Side-chain substitutions in a minibinder against an Opitutae ATP-binding protein

The target is an ATP-binding protein from Opitutae, possibly a single domain of it.

Target sequence: MSAPGDRSTRPTVHLLCGLPGCGKTTLARRMAAESGAIVLGHDERMVARHGTNPPEAEFAALAGAVTEELWREASEVVASGRDVILDWGFWTRAERDAARERVAAIGAIGVLHVVACEDKVARARTLARTATGGPVLEINGAAWDAFRARFEPPGADEGAVSSRSD

Starting binder sequence: SMTAPEILYDLPIFLHDKYEDMKEAGASEEDIAEQRANARQIAELVAKYDALEDDDAEFTDDDLAIVEKYQAEYNQ

In silico complex, binder last:
């Protein structure tokens, strides 16, 4: 197939890596405004599908289903010749490796972005956001600490584009 | 003098910890609701000052009064 999307115009899929509260969504919105890329937000979709506080026992299965839904949408956007921003988190090396393979399989170029800030700042922002009672995924202090403990910073070999939000 | 950025990120953590302690201790629904309102008040300040993207921004007099109310409790 030699339609739109030849090698000189291959779409980019931006992978936004970082902990809750680090500013990924703010970066995603700026990138979309500048480039016209489509933002696919995992937490936003979780809230839309399952509310702000889905059952803990079901969380992993629900999150997995949302991930597959969003990959299908990403593939469709890339097929239309447009860039994608995945505002997800990509906390572990295994998740990032799998994502890079998936991006290549759908015919796109992958770019990893790491958004960082001091842990205290990210944690405080997350707790404040939850305290507002708005349409956001509820993340308490224990959950934030668990996510922090699982986080594997990208290695130098991953070629991440770095930015800070503090 | 006061370190505005630092205290503004201490207070959400302090207020959340207090909320969790109150729930564990079996505080009344009225007391829990009041504590949630306190946490929301500080959360709104965090969002406001984050949106400025200016580390040198000074608290307005009204915002400072809010921060000082909770800072006194935090420093106990």
């Amino acid at each position: 197939m030699s339609a739109p999307g030849d090698r000189s115009t291959r779409p980019t899929v931006h992978l936004l890596c970082g902990l809750p509260g680090c500013g990924k969504t703010t970066l995603a919105r700026r990138m979309a405004a500048e480039s016209g890329a489509i933002v696919l937000g995992h937490d936003e979709r979780m809230v839309a599908r399952h509310g702000t506080n889905p059952p803990e026992a079901e969380f992993a299965a629900l999150a997995g289903a949302v991930t597959e839904e969003l990959w299908r949408e990403a593939s469709e956007v890339v097929a239309s010749g447009r860039d994608v921003i995945l505002d997800w988190g990509f906390w572990t090396r295994a998740e990032r490796d799998a994502a890079r393979e998936r991006v290549a399989a759908i015919g796109a170029i992958g770019v990893l972005h790491v958004v960082a800030c001091e842990d205290k700042v990210a944690r405080a922002r997350t707790l404040a956001r939850t305290a507002t009672g708005g349409p956001v995924l509820e993340i308490n202090g224990a959950a934030w600490d668990a996510f922090r403990a699982r986080f594997e910073p990208p290695g130098a070999d991953e070629g991440a584009v770095s930015s800070r939000s503090d | 003098s006061m370190t505005a950025p630092e205290i503004l990120y201490d207070l959400p953590i302090f207020l959340h910890d207090k909320y969790e302690d109150m729930k564990e201790a079996g505080a009344s629904e009225e007391d829990i609701a009041e504590q949630r309102a306190n946490a929301r008040q500080i959360a709104e300040l965090v969002a406001k000052y984050d949106a400025l993207e200016d580390d040198d921004a000074e608290f307005t007099d009204d915002d400072l009064a809010i921060v000082e109310k909770y800072q006194a409790e935090y420093n106990q």

Every structure, gain, loss and neutral effect described here is estimated by computation rather than measured.

The first variant is Y9F, in the binder's first helix, where the tyrosine rests against target V121 and A124. The substitution is predicted to be very harmful. No reliable bound arrangement emerges. Only a hydroxyl has been removed, and the starting contacts do not explain so large an effect. The starting design remains the running best.

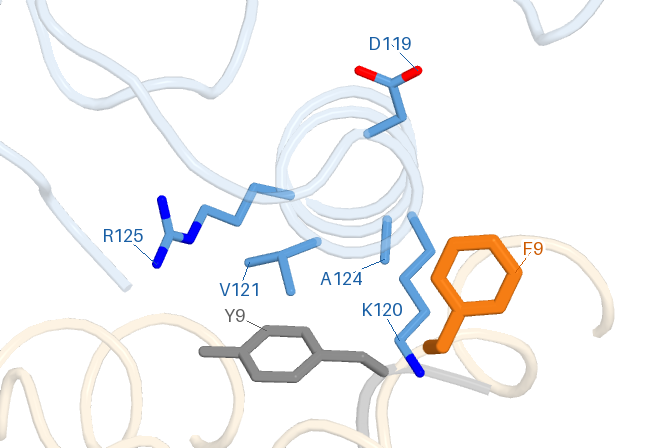
Y9F near target V121, A124 and R125, with the old side chain in gray, the new one in orange and target residues in blue. In every panel, a dashed line is a polar contact in that particular model; the description keeps to bonds found in a majority of the models.

P12L replaces a proline in the same helix that lies against target A124 and A128. This is predicted to improve binding greatly. The leucine meets target L127 and A128, although binder H16 loses its contact with target N140 and its hydrogen bond to the backbone of target G141. A larger nonpolar side chain probably covers this hydrophobic surface better, and removing proline may also steady the helix. The variant becomes the running best.

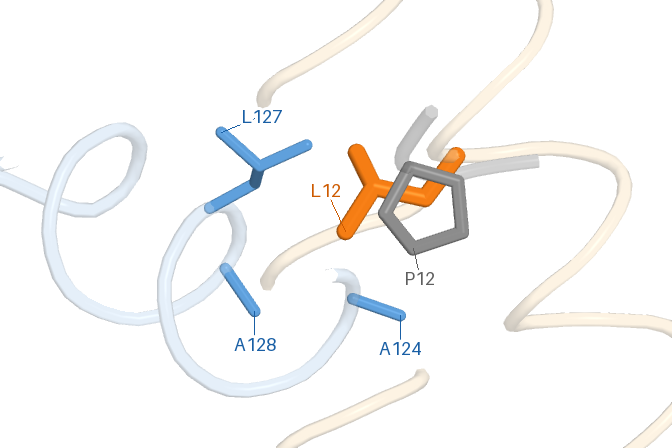
P12L beside target A124, L127 and A128.

Next, E20D and E44F change two glutamates, one in each of the first two helices, that only graze target N140 and T132, respectively. The pair is predicted to impair binding severely. D20 brushes target G141, F44 settles against target T132, and binder R40 gains a hydrogen bond to the backbone of target A131. These contacts do not account for the loss, and they show that a design can add contacts yet fare worse.

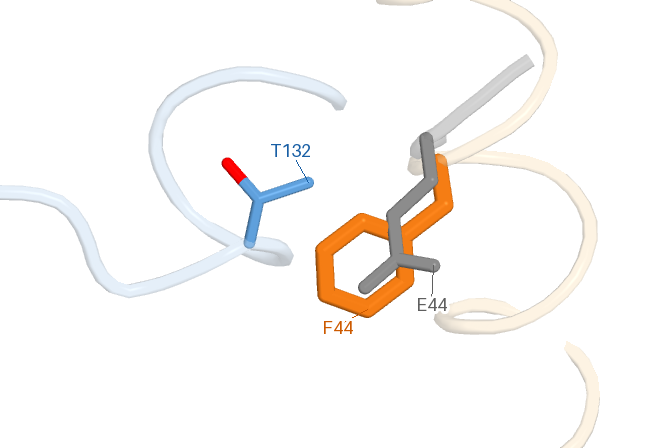
E44F beside target T132.

E44Y and V46T both fall in the second helix, where E44 skims target T132 and V46 touches target A128. Together they are predicted to be harmful. The new residues keep those contacts, but binder R40 loses its hydrogen bond to the backbone of target T132. That loss may matter, as may placing a polar threonine against a methyl group.

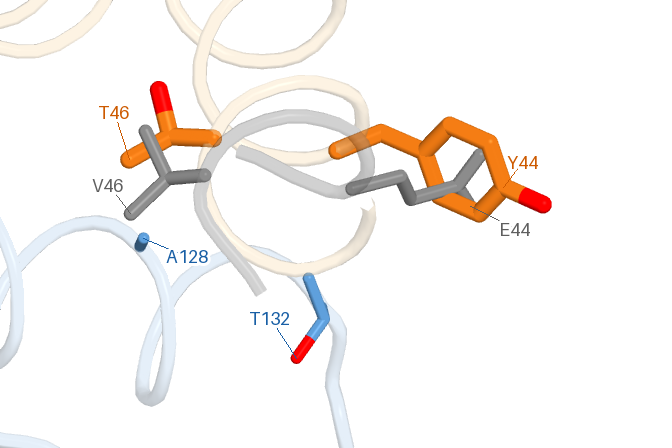
V46T and E44Y with target A128 and T132.

Another variant combines Y9F with E44K. In the running best, Y9 touches target V121 and A124 and also hydrogen bonds to target R125, while E44 lies at the edge of target T132. The combination is predicted to be harmless, with no real gain, and is not kept. F9 retains the nonpolar contacts without the hydrogen bond, and K44 hardly reaches target T132. Either both changes are tolerated or one offsets the other.

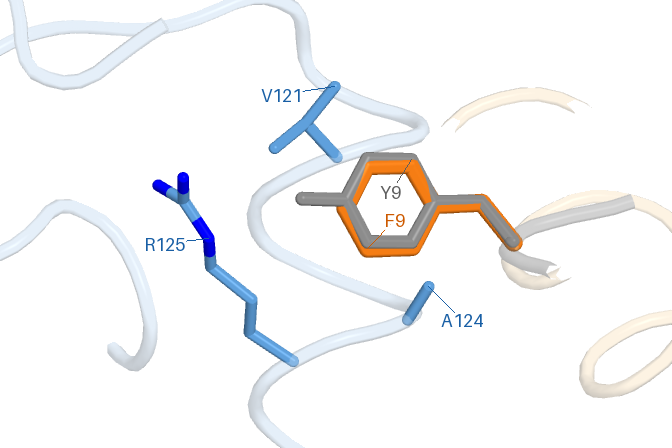
Y9F among target V121, A124 and R125.

L12A, A43K and D50W come together. L12 lies against target L127 and A128, A43 also meets target A128, and D50, in the second helix, forms a salt bridge with target R125. This set is predicted to be very harmful, and it yields no dependable model of the complex. Reduced nonpolar coverage, crowding by lysine and loss of the charge pair are all plausible causes.

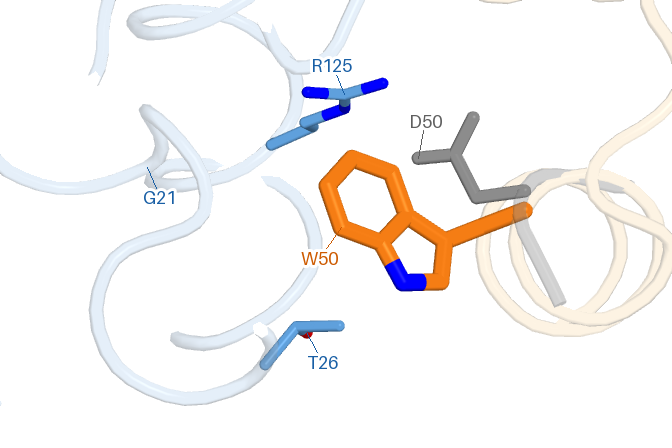
D50W overlaid on the earlier design's pose, with target G21, T26 and R125.

L12I with A43R alters two residues that share target A128, the leucine also reaching target L127. The substitutions are predicted to impair binding sharply. The binder cannot be placed with confidence. Arginine is the more drastic change and may not fit where a methyl group sat, though this variant does not separate the two.

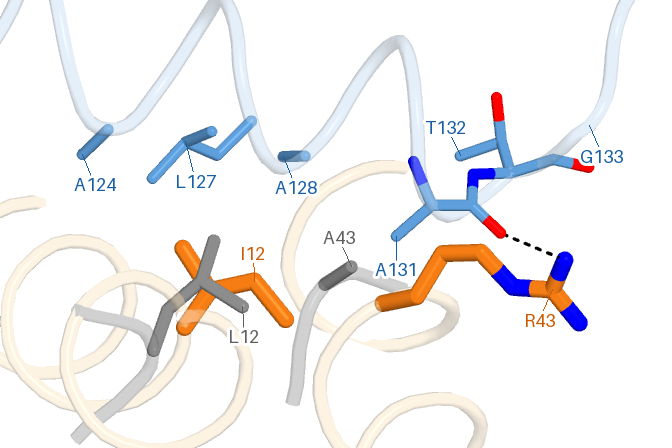
A43R and L12I near target A124, L127, A128, A131 and T132.

Y9F is now made alone on the running best, at the tyrosine that touches target V121 and A124 and hydrogen bonds to target R125. It is predicted to be harmful. The ring keeps its packing, so the missing hydrogen bond is a reasonable suspect here. The cost evidently depends on context: it is larger in the starting design, which shows no such bond, and disappears alongside E44K, which may compensate in a way the contacts do not reveal.

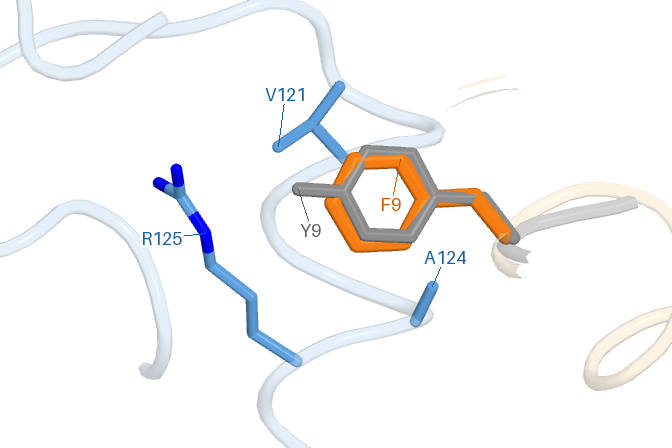
Y9F with target V121, A124 and R125.

L12D puts aspartate in place of the leucine that covers target L127 and A128. The change is predicted to impair binding. D12 still touches target A128 but no longer reaches target L127. A short, charged side chain is probably a poor partner for this nonpolar patch, since it must shed water without gaining a countercharge.

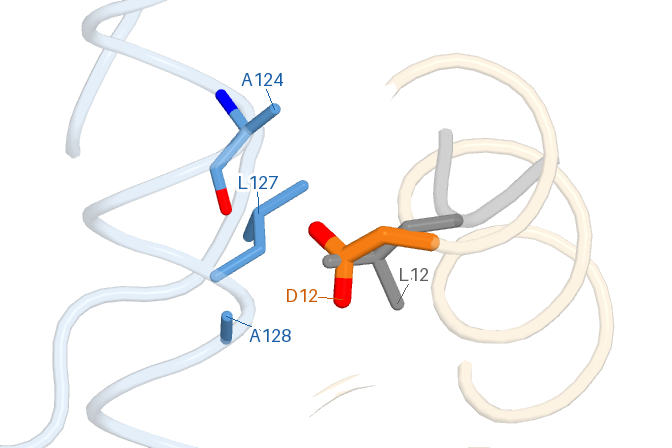
L12D beside target A124, L127 and A128.

In A43P, the second-helix alanine that sits against target A128 becomes proline. This is predicted to be highly harmful, and no trustworthy binding pose results. Proline cannot donate a backbone hydrogen bond, so it probably distorts the helix just where it meets the target.

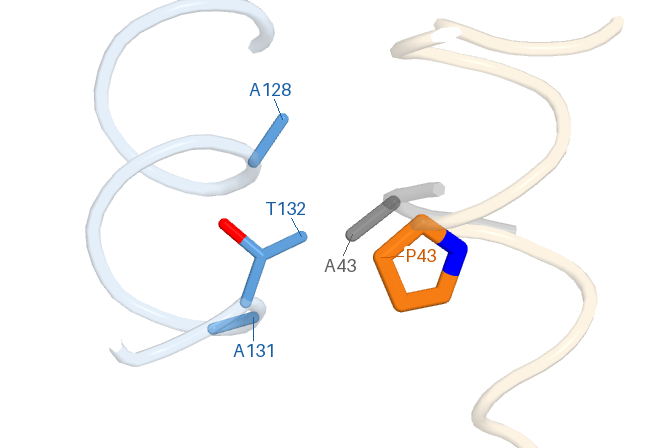
A43P overlaid on the earlier design's pose, with target A128, A131 and T132.

L12Q and E44N introduce amides at the leucine contacting target L127 and A128 and at the glutamate grazing target T132. They are predicted to impair binding greatly. The bound position is too uncertain to assign contacts. A penalty for polarity at position 12 would agree with L12D, but asparagine, a weak helix former, may contribute.

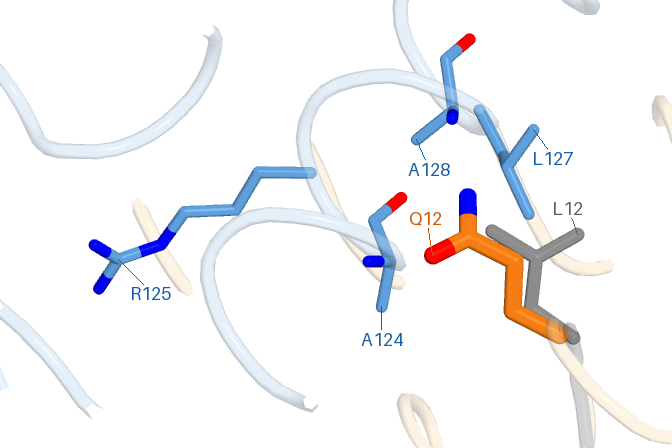
L12Q overlaid on the earlier design's pose, with target A124, R125, L127 and A128.

The next variant carries L12Y, R40M and A43V. Beforehand, L12 meets target L127 and A128, R40 hydrogen bonds to the backbone of target T132, and A43 meets target A128. The three together are predicted to be very harmful, leaving no convincing complex. Two enlarged side chains may compete for room around target A128, and methionine cannot donate the hydrogen bond that arginine does.

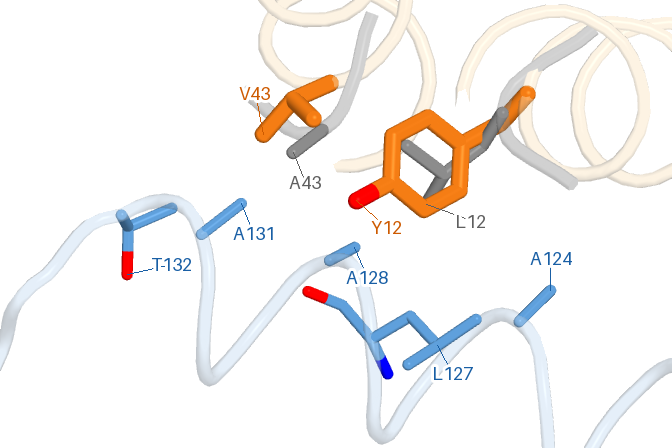
L12Y and A43V near target A124, L127, A128, A131 and T132.

Y9N, E44T and D50A affect the tyrosine engaging target V121, A124 and R125, the glutamate bordering target T132, and the aspartate paired with target R125. This combination is predicted to impair binding severely. No reliable pose is found. Removing the aromatic ring along with both partners of target R125 is a likely reason, although no single substitution can be blamed.

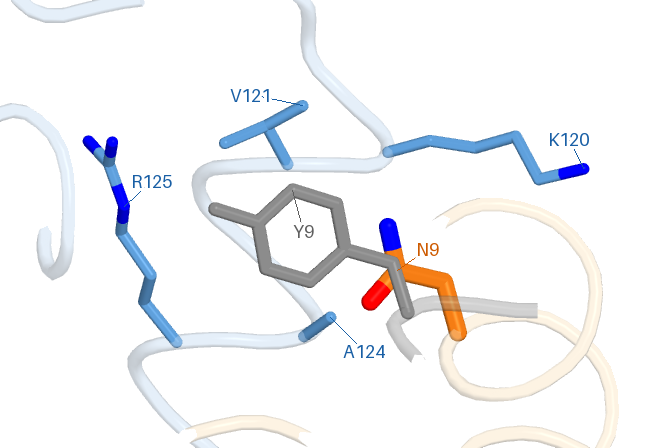
Y9N with target K120, V121, A124 and R125.

L12I is then paired with D50E, changing the leucine on target L127 and A128 and the aspartate that bridges to target R125. The pair is predicted to be helpful. I12 touches target A124 as well as L127 and A128, while E50 keeps the salt bridge and also lies against target R125. Binder H16 regains contact with target N140. Both substitutions preserve the chemistry and seem to refine the fit, so either could supply the gain. Since isoleucine is accepted here, A43R becomes the likelier cause of the earlier loss with L12I. This variant is the new running best.

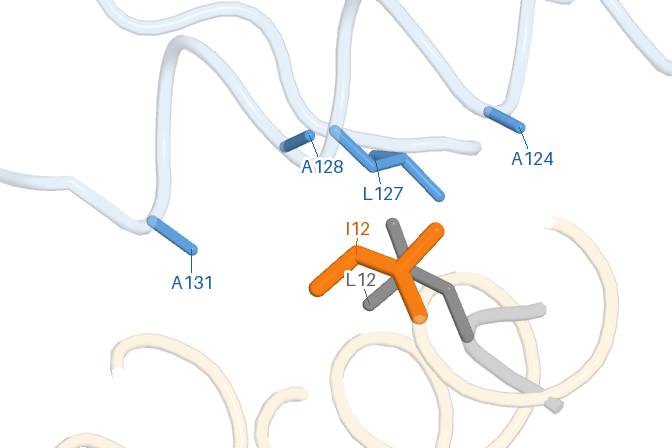
L12I beside target A124, L127, A128 and A131.

P5K, in the first helix, and E44A and A47H, in the second, change residues that have no consistent target contact in the running best. They are predicted to improve binding. K5 and A44 still make no lasting contact, but H47 reaches target A128 and R129 and hydrogen bonds to target T132. The histidine may help by extending the interface, while lysine and alanine may favor the binder's helices, and their shares cannot be separated. All three are carried forward into the running best.

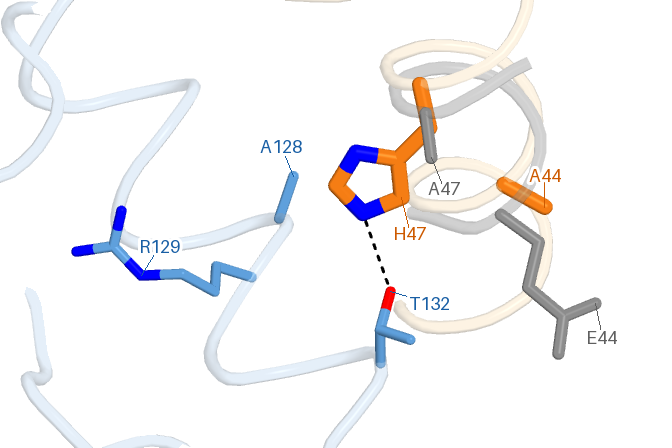
A47H and E44A with target A128, R129 and T132.

I13A shortens a first-helix isoleucine that rests on target K120, A124 and L127. The substitution is predicted to be harmless but brings no advantage, so I13 stays. A13 only brushes target R123 and L127, and binder R40 gains a hydrogen bond to the backbone of target T132. That bond may offset the lost packing, or the isoleucine may contribute less than its contacts suggest.

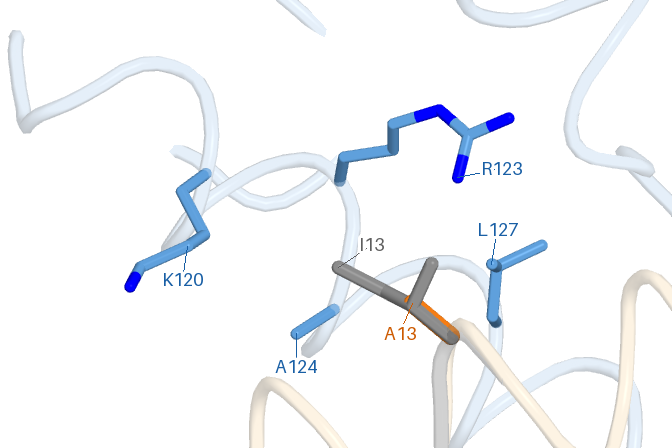
I13A among target K120, R123, A124 and L127.

Y9E and D17A replace the tyrosine lying on target V121 and A124 and a first-helix aspartate that forms a salt bridge with target R123. They are predicted to be very harmful. Neither new residue holds a contact, the binder shifts on the target, and binder E50 no longer lies against target R125. Losing a nonpolar contact and a charge pair together probably loosens the first helix's hold. The variant is discarded.

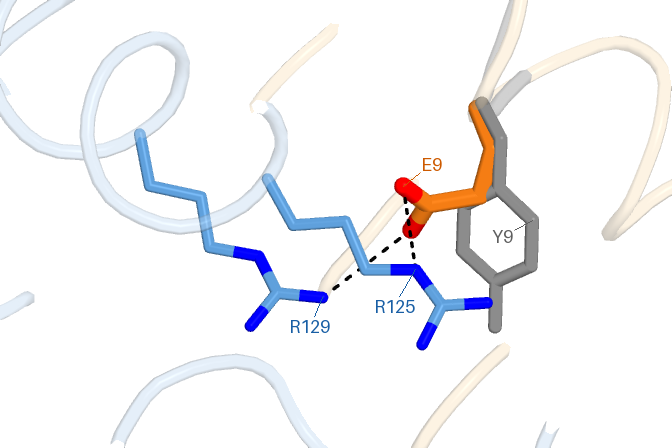
Y9E with target R125 and R129, the old binder overlaid on the new pose.

The best design overall carries P5K, P12I, E44A, A47H and D50E relative to the start. Together these are predicted to improve binding greatly, and the interface is modelled with confidence.

Final binder sequence: SMTAKEILYDLIIFLHDKYEDMKEAGASEEDIAEQRANARQIAALVHKYEALEDDDAEFTDDDLAIVEKYQAEYNQ

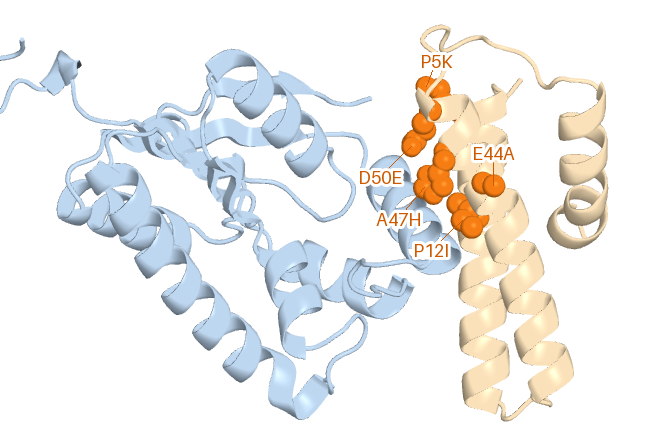
The whole final complex, with the target in pale blue, the binder in pale orange and the side chains that differ from the start as orange spheres.

The predictions favor a binder whose first two helices cover the nonpolar helical surface formed by target V121, A124, L127 and A128. They prefer tyrosine at binder position 9 and leucine or isoleucine at position 12, where replacing proline with leucine gives the clearest gain. Binder A43 and V46 close around target A128, with position 43 apparently needing to stay small, whereas position 13 accepts either isoleucine or alanine.

Around this center, the favored design pairs acidic side chains with the target's basic ones: binder D10 with target K120, binder D17 with target R123, and binder E50 with target R125. Binder H47 hydrogen bonds to target T132 and binder R40 to the backbone of target A131, while binder H16 and E20 meet target N140. None of these surrounding positions is tested alone.

The predictions argue against polar or charged residues at position 12, proline at position 43 and, in most settings, replacing Y9. With less certainty, because the evidence comes from combined substitutions, they also disfavor bulk at position 43, aromatic rings at position 44 and loss of the acid at position 50.